# Designing a minibinder against a Leptospira acyl-CoA thioester hydrolase

A protein surface built largely from β-strands poses an awkward chemical problem. Greasy, polar and charged side chains sit close together, and a binder must cover the first without stranding the others, which give up their water as the interface closes. The target here was such a surface on a YbgC/YbaW family acyl-CoA thioester hydrolase from Leptospira, and the binder was a 77-residue miniprotein.

Target sequence: MKSKENNFQYSFRVRYSEVDSQGIVFNANYLNYLDVAITEYFRSKGISYSEFIERYQLDFHVVQSLIDYRNGAKFDDVLDVLLSPSYKSSKIYWSFQIKCSEKNICSGMLTYITVSHVTKKIVSLPEEVGRLLEFSVKVDTKE

Starting binder: EEYPYSYELVDPETFDATLFDIEELELLIELYEEMLEDLKKRPAKNEEEKERMIKRFEEIIKKMREQKAKLEAEAAQ

Modelled complex:
Amino acid sequence: MKSKENNFQYSFRVRYSEVDSQGIVFNANYLNYLDVAITEYFRSKGISYSEFIERYQLDFHVVQSLIDYRNGAKFDDVLDVLLSPSYKSSKIYWSFQIKCSEKNICSGMLTYITVSHVTKKIVSLPEEVGRLLEFSVKVDTKE
Amino acid sequence: EEYPYSYELVDPETFDATLFDIEELELLIELYEEMLEDLKKRPAKNEEEKERMIKRFEEIIKKMREQKAKLEAEAAQ
């Protein structure tokens, strides 16, 4: 069961503009890395983010984020972003881990909320979109 | 343990607890409280930064608890 989770991975190399004077990635860049990985997730399912916006007239906004930074990534490291999305009604939960080889760089969760691009109101994610993007339905359990 | 503290949270000023139902708030409160307890126990390299992060956790948790209480009161009516 646990080994059958959505295990989308996006890999990239850390560049000069992303690090401080000690060669360590600025923490703010990890949100950018996650944003890129999420857009690549859409592309991996056959639809670019821009095509998705035009077709469905939906936007996503971050309404919750929690990132636990365990190790700093360095210039020239190759990072692997692992994403495991799920959804409930209007919300998409992006569980994530960023690794360098076997070292855990950071992990956590981002919650997106679905908003109509036209009305700017919160709307439920259409079930057909959840199926297209292969989002798991989140089961509410006490943790 | 090479990077003993650093958490990133949504900005408490922009966090809107009204977007969440009672079950979601219960799960988020539990998660945030566990992280806060962990943060308090870790040694601090920069005590000012640790104290700032504790306050951010506390602000978000407070908003979630207030909203949860409001929803519970409404459900009881």

All structures and effects on binding described here were computed, not measured. Each variant was compared with its parent, the best design up to that point. Mutated residues belong to the binder, and the residues they touch belong to the target.

## The binder's strand and first helix

The first variant was Tyr7Phe + Met35Phe, in the binder's strand and first helix respectively. The starting design had no reliable placement on the target, so neither old residue had known contacts. Predicted affinity was higher, and the pair became the parent. Phe7 lay against Asp68, and Phe35 against Leu66 and Asp68. Two nonpolar rings plausibly made a good cover for this strand, though their contributions could not be separated.

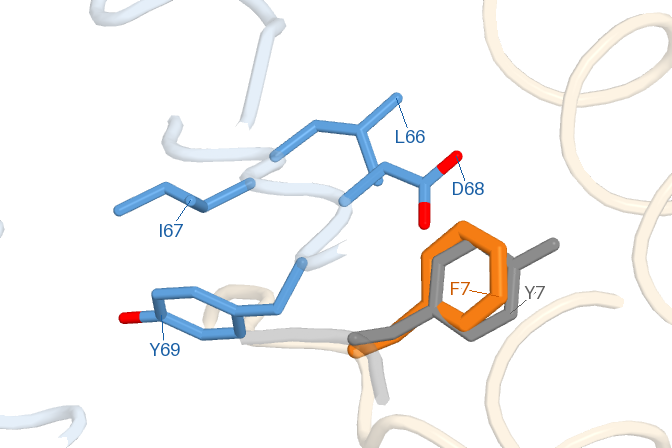
Tyr7Phe near target Leu66, Ile67, Asp68 and Tyr69, with the old side chain gray, the new one orange and target residues blue. Dashes in these pictures mark polar contacts in a single prediction; the text counts only contacts that most of the models share.

In Ser6Ile + Asp21Ser, the serine had only grazed Asn27, Ile67 and Tyr69, while the aspartate formed a salt bridge with Lys88. The variant was expected to be a much weaker binder, and no longer settled into a dependable pose. Losing the charge pair or crowding position 6 could explain this.

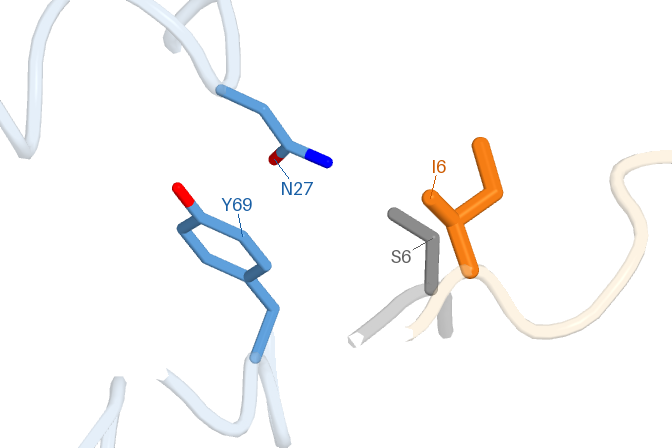
Ser6Ile overlaid on the parent's pose, beside target Asn27 and Tyr69.

Leu19Ile + Tyr32Arg + Arg42Asn altered three separate contact points. Leu19 rested on Val63 and Ile113, with a backbone hydrogen bond to Lys91. Tyr32 packed against Gln64 and Leu66 and hydrogen-bonded to Gln64 and the Ser65 backbone. Arg42 paired with Asp68 while lying against the like-charged Arg70. Predicted affinity fell sharply, and the placement became uncertain. Exchanging Tyr32's ring for a flexible cation was one plausible cause among several.

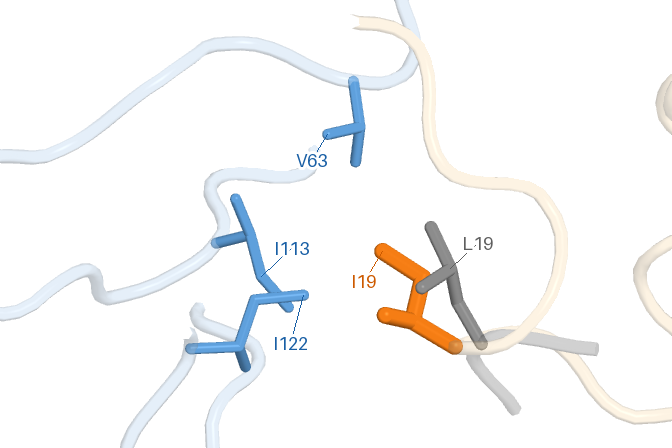
Leu19Ile with target Val63, Ile113 and Ile122.

Phe7Trp + Glu23Trp replaced a ring resting on Asp68 and an acid paired with Lys88. This was predicted to be strongly deleterious, and no convincing complex emerged. Tryptophan may have been too bulky at position 7, and at position 23 it could not supply the negative charge.

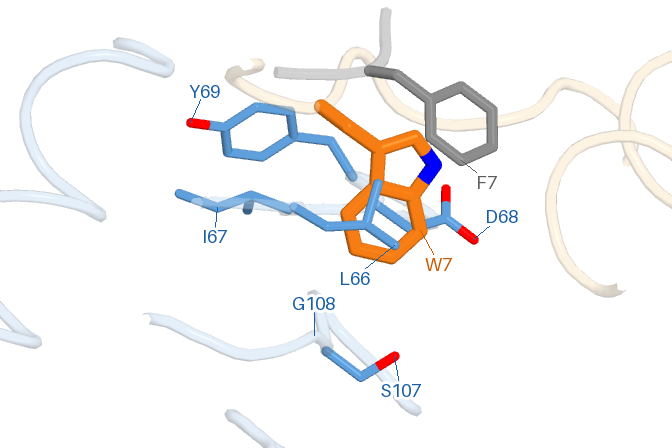
Phe7Trp overlaid on the parent's pose, near target Leu66 to Tyr69, Ser107 and Gly108.

Next came Asp21Gln + Glu23Ala + Leu28Ile. Both acids formed salt bridges with Lys88, and Leu28 leaned on Gln64. The combination was expected to reduce affinity greatly and left the binding mode unresolved. Lys88 probably missed its acidic partners, although a β-branched isoleucine may also have suited the helix poorly.

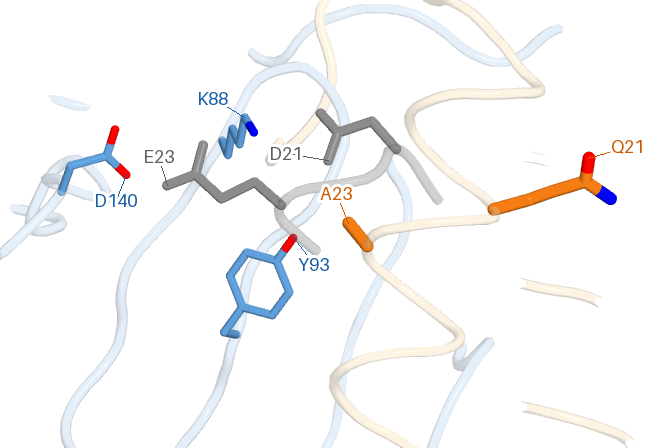
Asp21Gln and Glu23Ala overlaid on the parent's pose, with target Lys88, Tyr93 and Asp140.

## Along the target strand from Ser65 to Tyr69

Val10Thr changed a residue just beyond the binder's strand, which had hydrogen-bonded to Ser65 through its backbone alone. This single mutation was expected to enhance affinity greatly, and it was carried forward. Thr10 kept the backbone bonding and added side-chain hydrogen bonds to both the backbone and the hydroxyl of Ser65. Threonine is shaped almost like valine, with a hydroxyl in place of a methyl, so it likely satisfied these polar groups without needing more room. The binder's Leu31 lost its contact with Leu66 along the way.

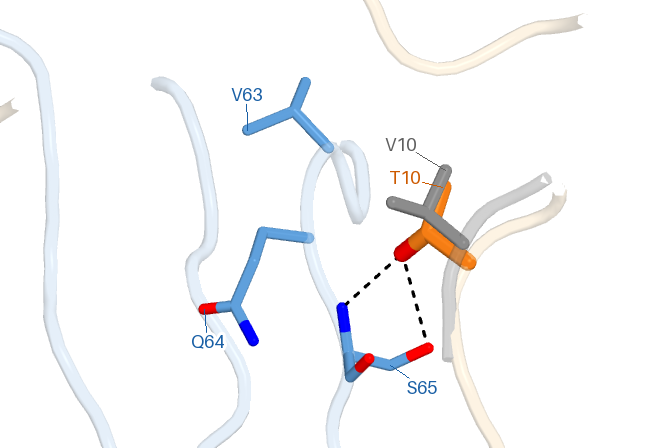
Val10Thr beside target Val63, Gln64 and Ser65.

Phe7Lys put a positive charge where the ring now covered both Leu66 and Asp68. Predicted affinity was far lower, with no trustworthy pose. Although lysine could in principle pair with Asp68, the position seemed to need a broad nonpolar face more than a complementary charge.

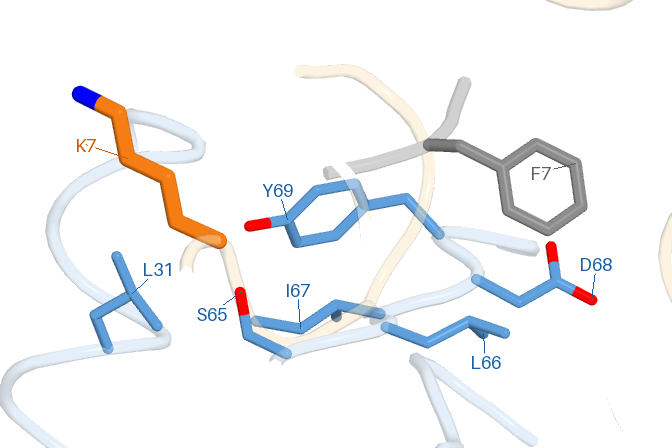
Phe7Lys overlaid on the parent's pose, with target Leu31 and Ser65 to Tyr69.

In Glu24Gln + Phe35Leu + Arg42Gly, the glutamate had packed against Lys88, Lys91 and Tyr93, forming a salt bridge with Lys91 and a hydrogen bond with Tyr93. Phe35 covered Leu66 and Asp68, and Arg42 paired with Asp68. The variant was expected to bind far more weakly and could not be placed reliably. Removing charge pairs at both ends of the site while shrinking a central side chain was probably too much.

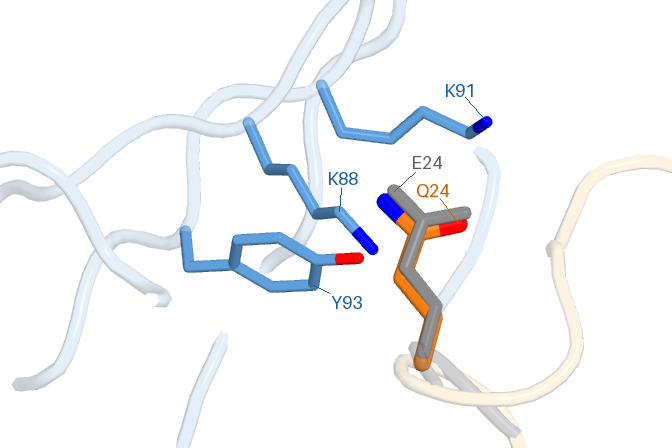
Glu24Gln overlaid on the parent's pose, among target Lys88, Lys91 and Tyr93.

Ser6Tyr + Phe35His + Arg42Asp revisited the Phe35 and Arg42 contacts around Asp68. It also replaced a serine that now hydrogen-bonded to Asn27 and lay against Tyr69, backbone to backbone. The set was predicted to be highly deleterious, and the pose dissolved into uncertainty. Asp42 might have repelled Asp68, histidine offered Leu66 a more polar cover, and tyrosine may not have fitted.

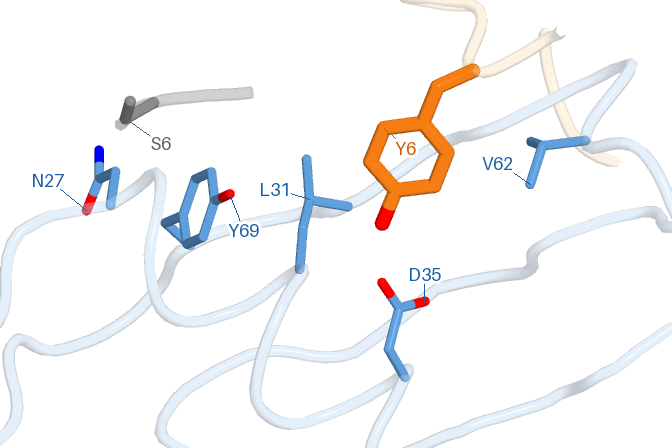
Ser6Tyr overlaid on the parent's pose, near target Asn27, Leu31, Asp35, Val62 and Tyr69.

Phe7His + Glu23Gln exchanged the ring over Leu66 and Asp68 and the acid facing Lys88 for residues of similar size. A large drop in affinity was predicted, again without a settled complex. Size alone apparently did not suffice: histidine is more polar than phenylalanine, and glutamine cannot form a salt bridge.

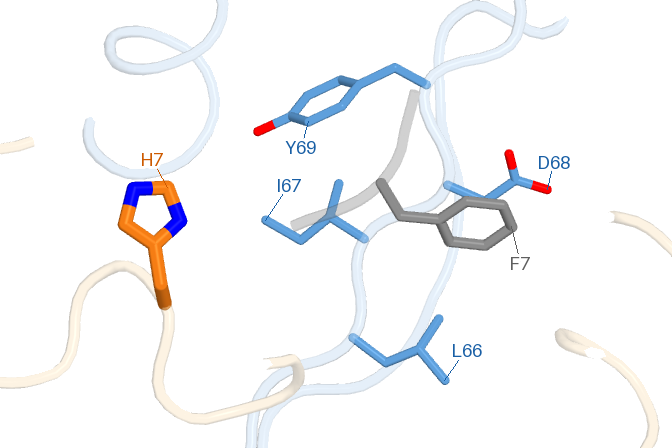
Phe7His overlaid on the parent's pose, beside target Leu66 to Tyr69.

## The flanks at Lys91 and Arg70

Phe20Tyr + Glu24Lys changed two neighbors of Lys91: Phe20 packed against it, and Glu24 paired with it while also touching Lys88 and Tyr93. This was expected to be a far weaker binder, and its position on the target was unclear. Placing a lysine beside two target lysines seemed the likelier culprit, but the tyrosine was not tested separately.

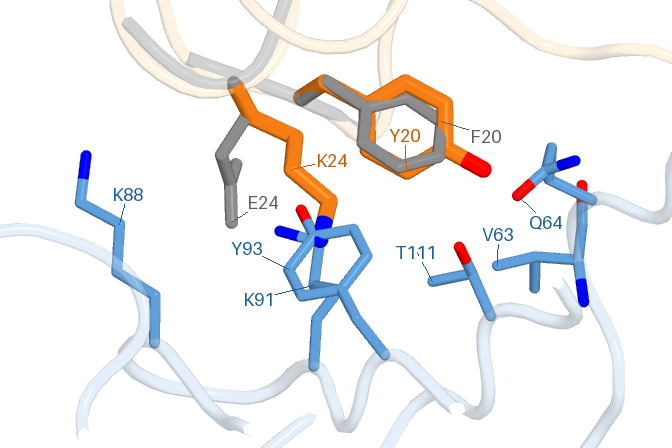
Glu24Lys and Phe20Tyr overlaid on the parent's pose, with target Val63, Gln64, Lys88, Lys91, Tyr93 and Thr111.

Phe20Glu + Arg42Trp replaced the ring on Lys91 and the arginine paired with Asp68. Predicted affinity dropped steeply, with no credible docking arrangement. An acid near Lys91 might sound attractive, but any benefit was perhaps outweighed by losing aromatic packing there and the salt bridge on the other flank.

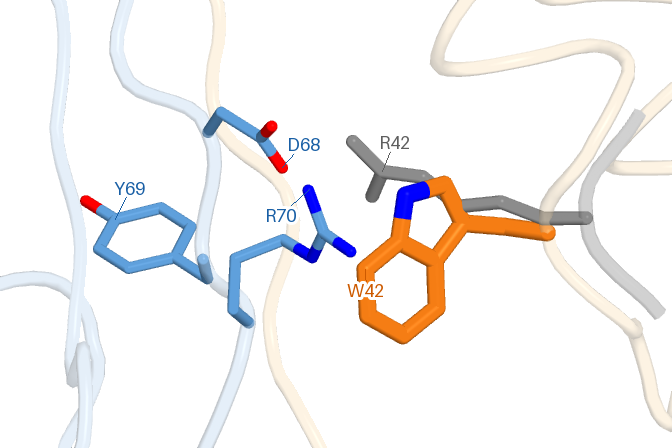
Arg42Trp overlaid on the parent's pose, near target Asp68, Tyr69 and Arg70.

## The N-terminal segment and the rim

In Glu1Val + Glu8Gln + Phe15Met, Glu1 had only brushed Asn71 and Lys103. Glu8 packed against Ile67 and Tyr69 with a backbone hydrogen bond to Ile67, and Phe15 rested on Gln64. The trio was expected to reduce affinity substantially. Val1 made no lasting contact, while Gln8 kept its Ile67 contacts, reached the target's Leu31 and hydrogen-bonded to Tyr69. Met15 merely skimmed Val63 and Gln64, so the lost ring packing was a reasonable suspect.

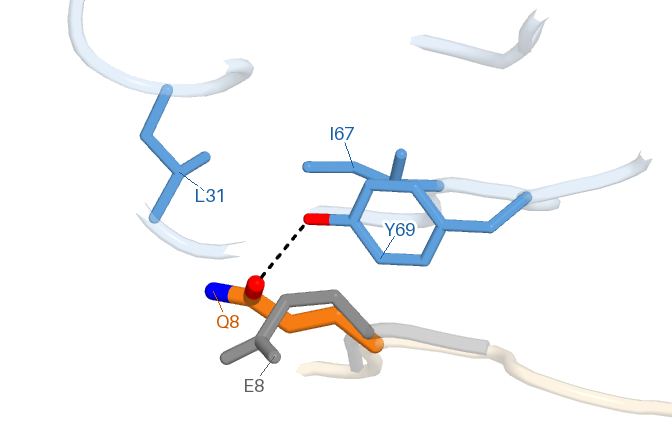
Glu8Gln with target Leu31, Ile67 and Tyr69.

Pro4Gly + Leu9Ile + Leu27Met involved a proline just brushing Tyr69, a strand leucine on Leu66 and a helix leucine on Lys138. The variant was predicted to be beneficial and became the parent. Gly4 lightly touched Tyr69 and Arg70, Ile9 stayed on Leu66, and Met27 now packed against Tyr93 and Met109. Elsewhere, the binder's Glu8 stopped packing on Ile67 and its Thr10 lost a backbone hydrogen bond to Ser65. Methionine's reach toward a nonpolar patch could explain the gain, as could isoleucine's preference for strands; none of the mutations was isolated.

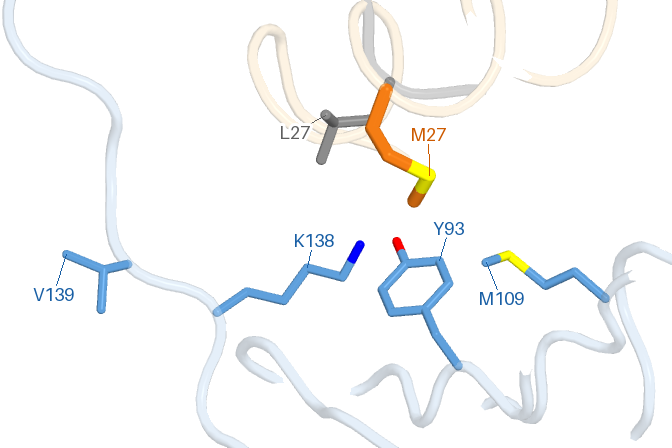
Leu27Met among target Tyr93, Met109, Lys138 and Val139.

Glu8Gln was then made alone. In this parent, Glu8 bonded to the Ile67 backbone and both packed against and hydrogen-bonded to Tyr69. The mutation was predicted to be neutral and was not kept. Gln8 preserved those interactions and added packing on Ile67, suggesting that the charge was dispensable. Among other binder residues, Tyr3 gained contact with Ile24, while Phe20 left Thr111 and Phe57 left Leu66. The result pointed toward Glu1Val or Phe15Met for the earlier loss, although the parent had since changed.

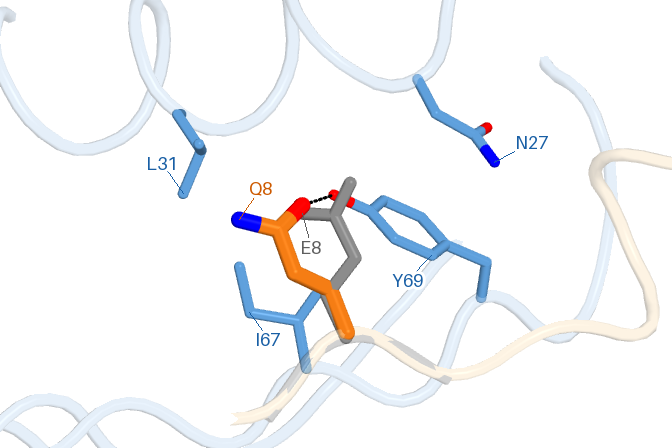
Glu8Gln beside target Asn27, Leu31, Ile67 and Tyr69.

Glu2Asn altered a residue with no persistent target contact. Predicted affinity was essentially unchanged, so the parent stayed. Asn2 only grazed Arg70 and Asn71, consistent with a position lying outside the working interface.

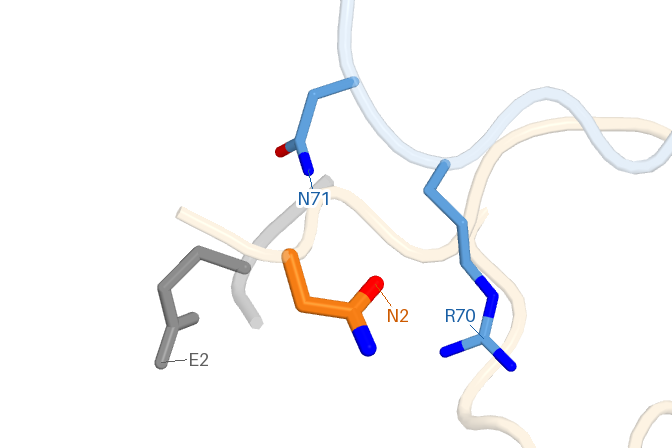
Glu2Asn near target Arg70 and Asn71, with the old binder overlaid on the new pose.

Glu23Asn changed one of the acids paired with Lys88, this time by itself. It was expected to reduce affinity and was dropped. Asn23 turned to Asp140, packing against it and forming a hydrogen bond, while the binder's Phe20 lost touch with Thr111. A neutral hydrogen bond apparently did not repay the missing salt bridge, in line with the earlier variants that removed this charge.

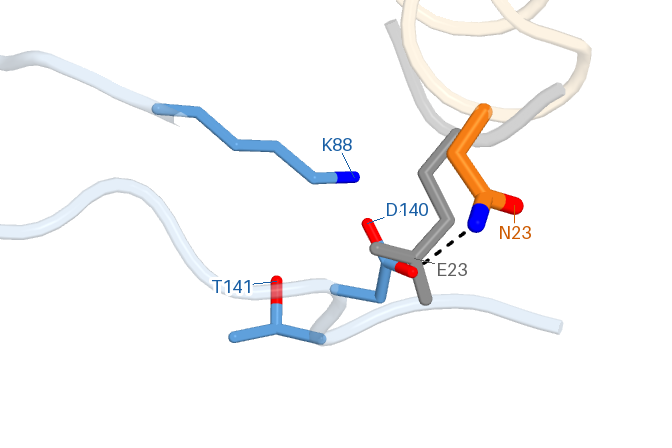
Glu23Asn with target Lys88, Asp140 and Thr141.

Glu2Asn + Ser6Gly combined the contact-free position 2 with a serine that now held Tyr69 only through its backbone. No appreciable change in affinity was predicted, and neither mutation was retained. Asn2 made no steady contact, and Gly6 kept the backbone bond. The binder's Tyr3 reached Ile24, and its Gly4 bonded to the Arg70 backbone. Position 6 thus seemed to need little side chain, whereas the variants carrying isoleucine or tyrosine there had fared badly, albeit alongside other mutations.

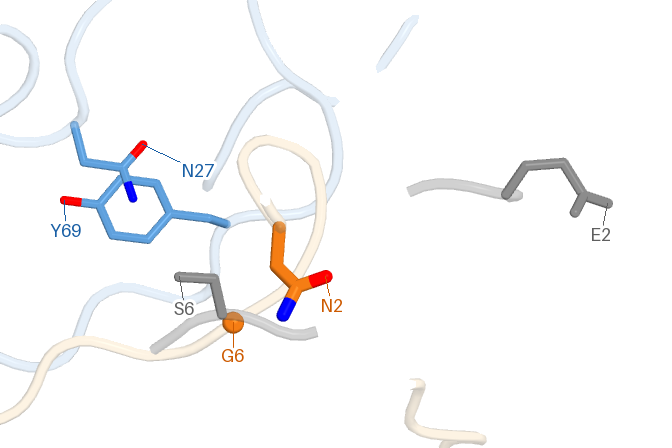
Ser6Gly and Glu2Asn, with target Asn27 and Tyr69.

## What this target wants from a binder

The best design carried Pro4Gly + Tyr7Phe + Leu9Ile + Val10Thr + Leu27Met + Met35Phe. It had a confidently modelled interface and was expected to be a far stronger binder than the starting design.

Final binder: EEYGYSFEITDPETFDATLFDIEELEMLIELYEEFLEDLKKRPAKNEEEKERMIKRFEEIIKKMREQKAKLEAEAAQ

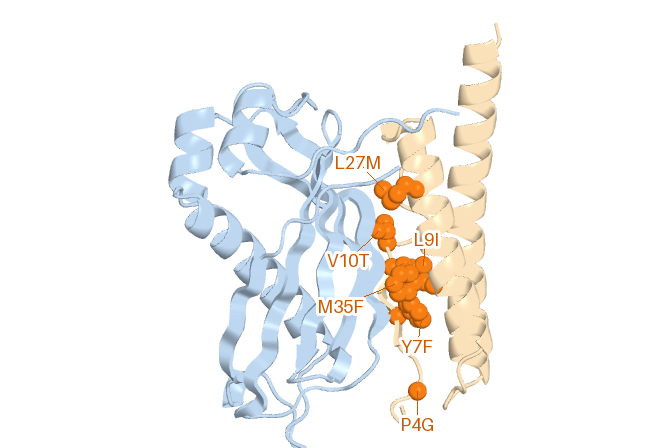
The final complex, with the target pale blue, the binder pale orange and side chains that differ from the start as orange spheres.

The predictions favored a binder strand paired with the target's Ser65, Ile67 and Tyr69 through the backbone of positions 10, 8 and 6. Threonine at 10, adding a hydroxyl for Ser65, was the best-supported single gain. Position 6 accepted small residues, and position 8 either glutamate or glutamine.

Over the target's Leu66 and Asp68, they favored phenylalanines at 7 and 35, with Ile9 alongside. Further packing came from the binder's Phe15 and Tyr32 on Gln64, Leu19 on Val63 and Ile113, Phe20 on Lys91, and Met27 on Tyr93 and Met109, though these were only tested in combinations.

At the flanks, they favored acids at 21, 23 and 24 facing the target's Lys88 and Lys91, and Arg42 facing Asp68; only position 23 was tested alone. The changes to avoid, on these predictions, were neutralizing or reversing those charges, putting charged or polar residues in place of the central phenylalanines, and probably adding bulk at positions 6 and 7.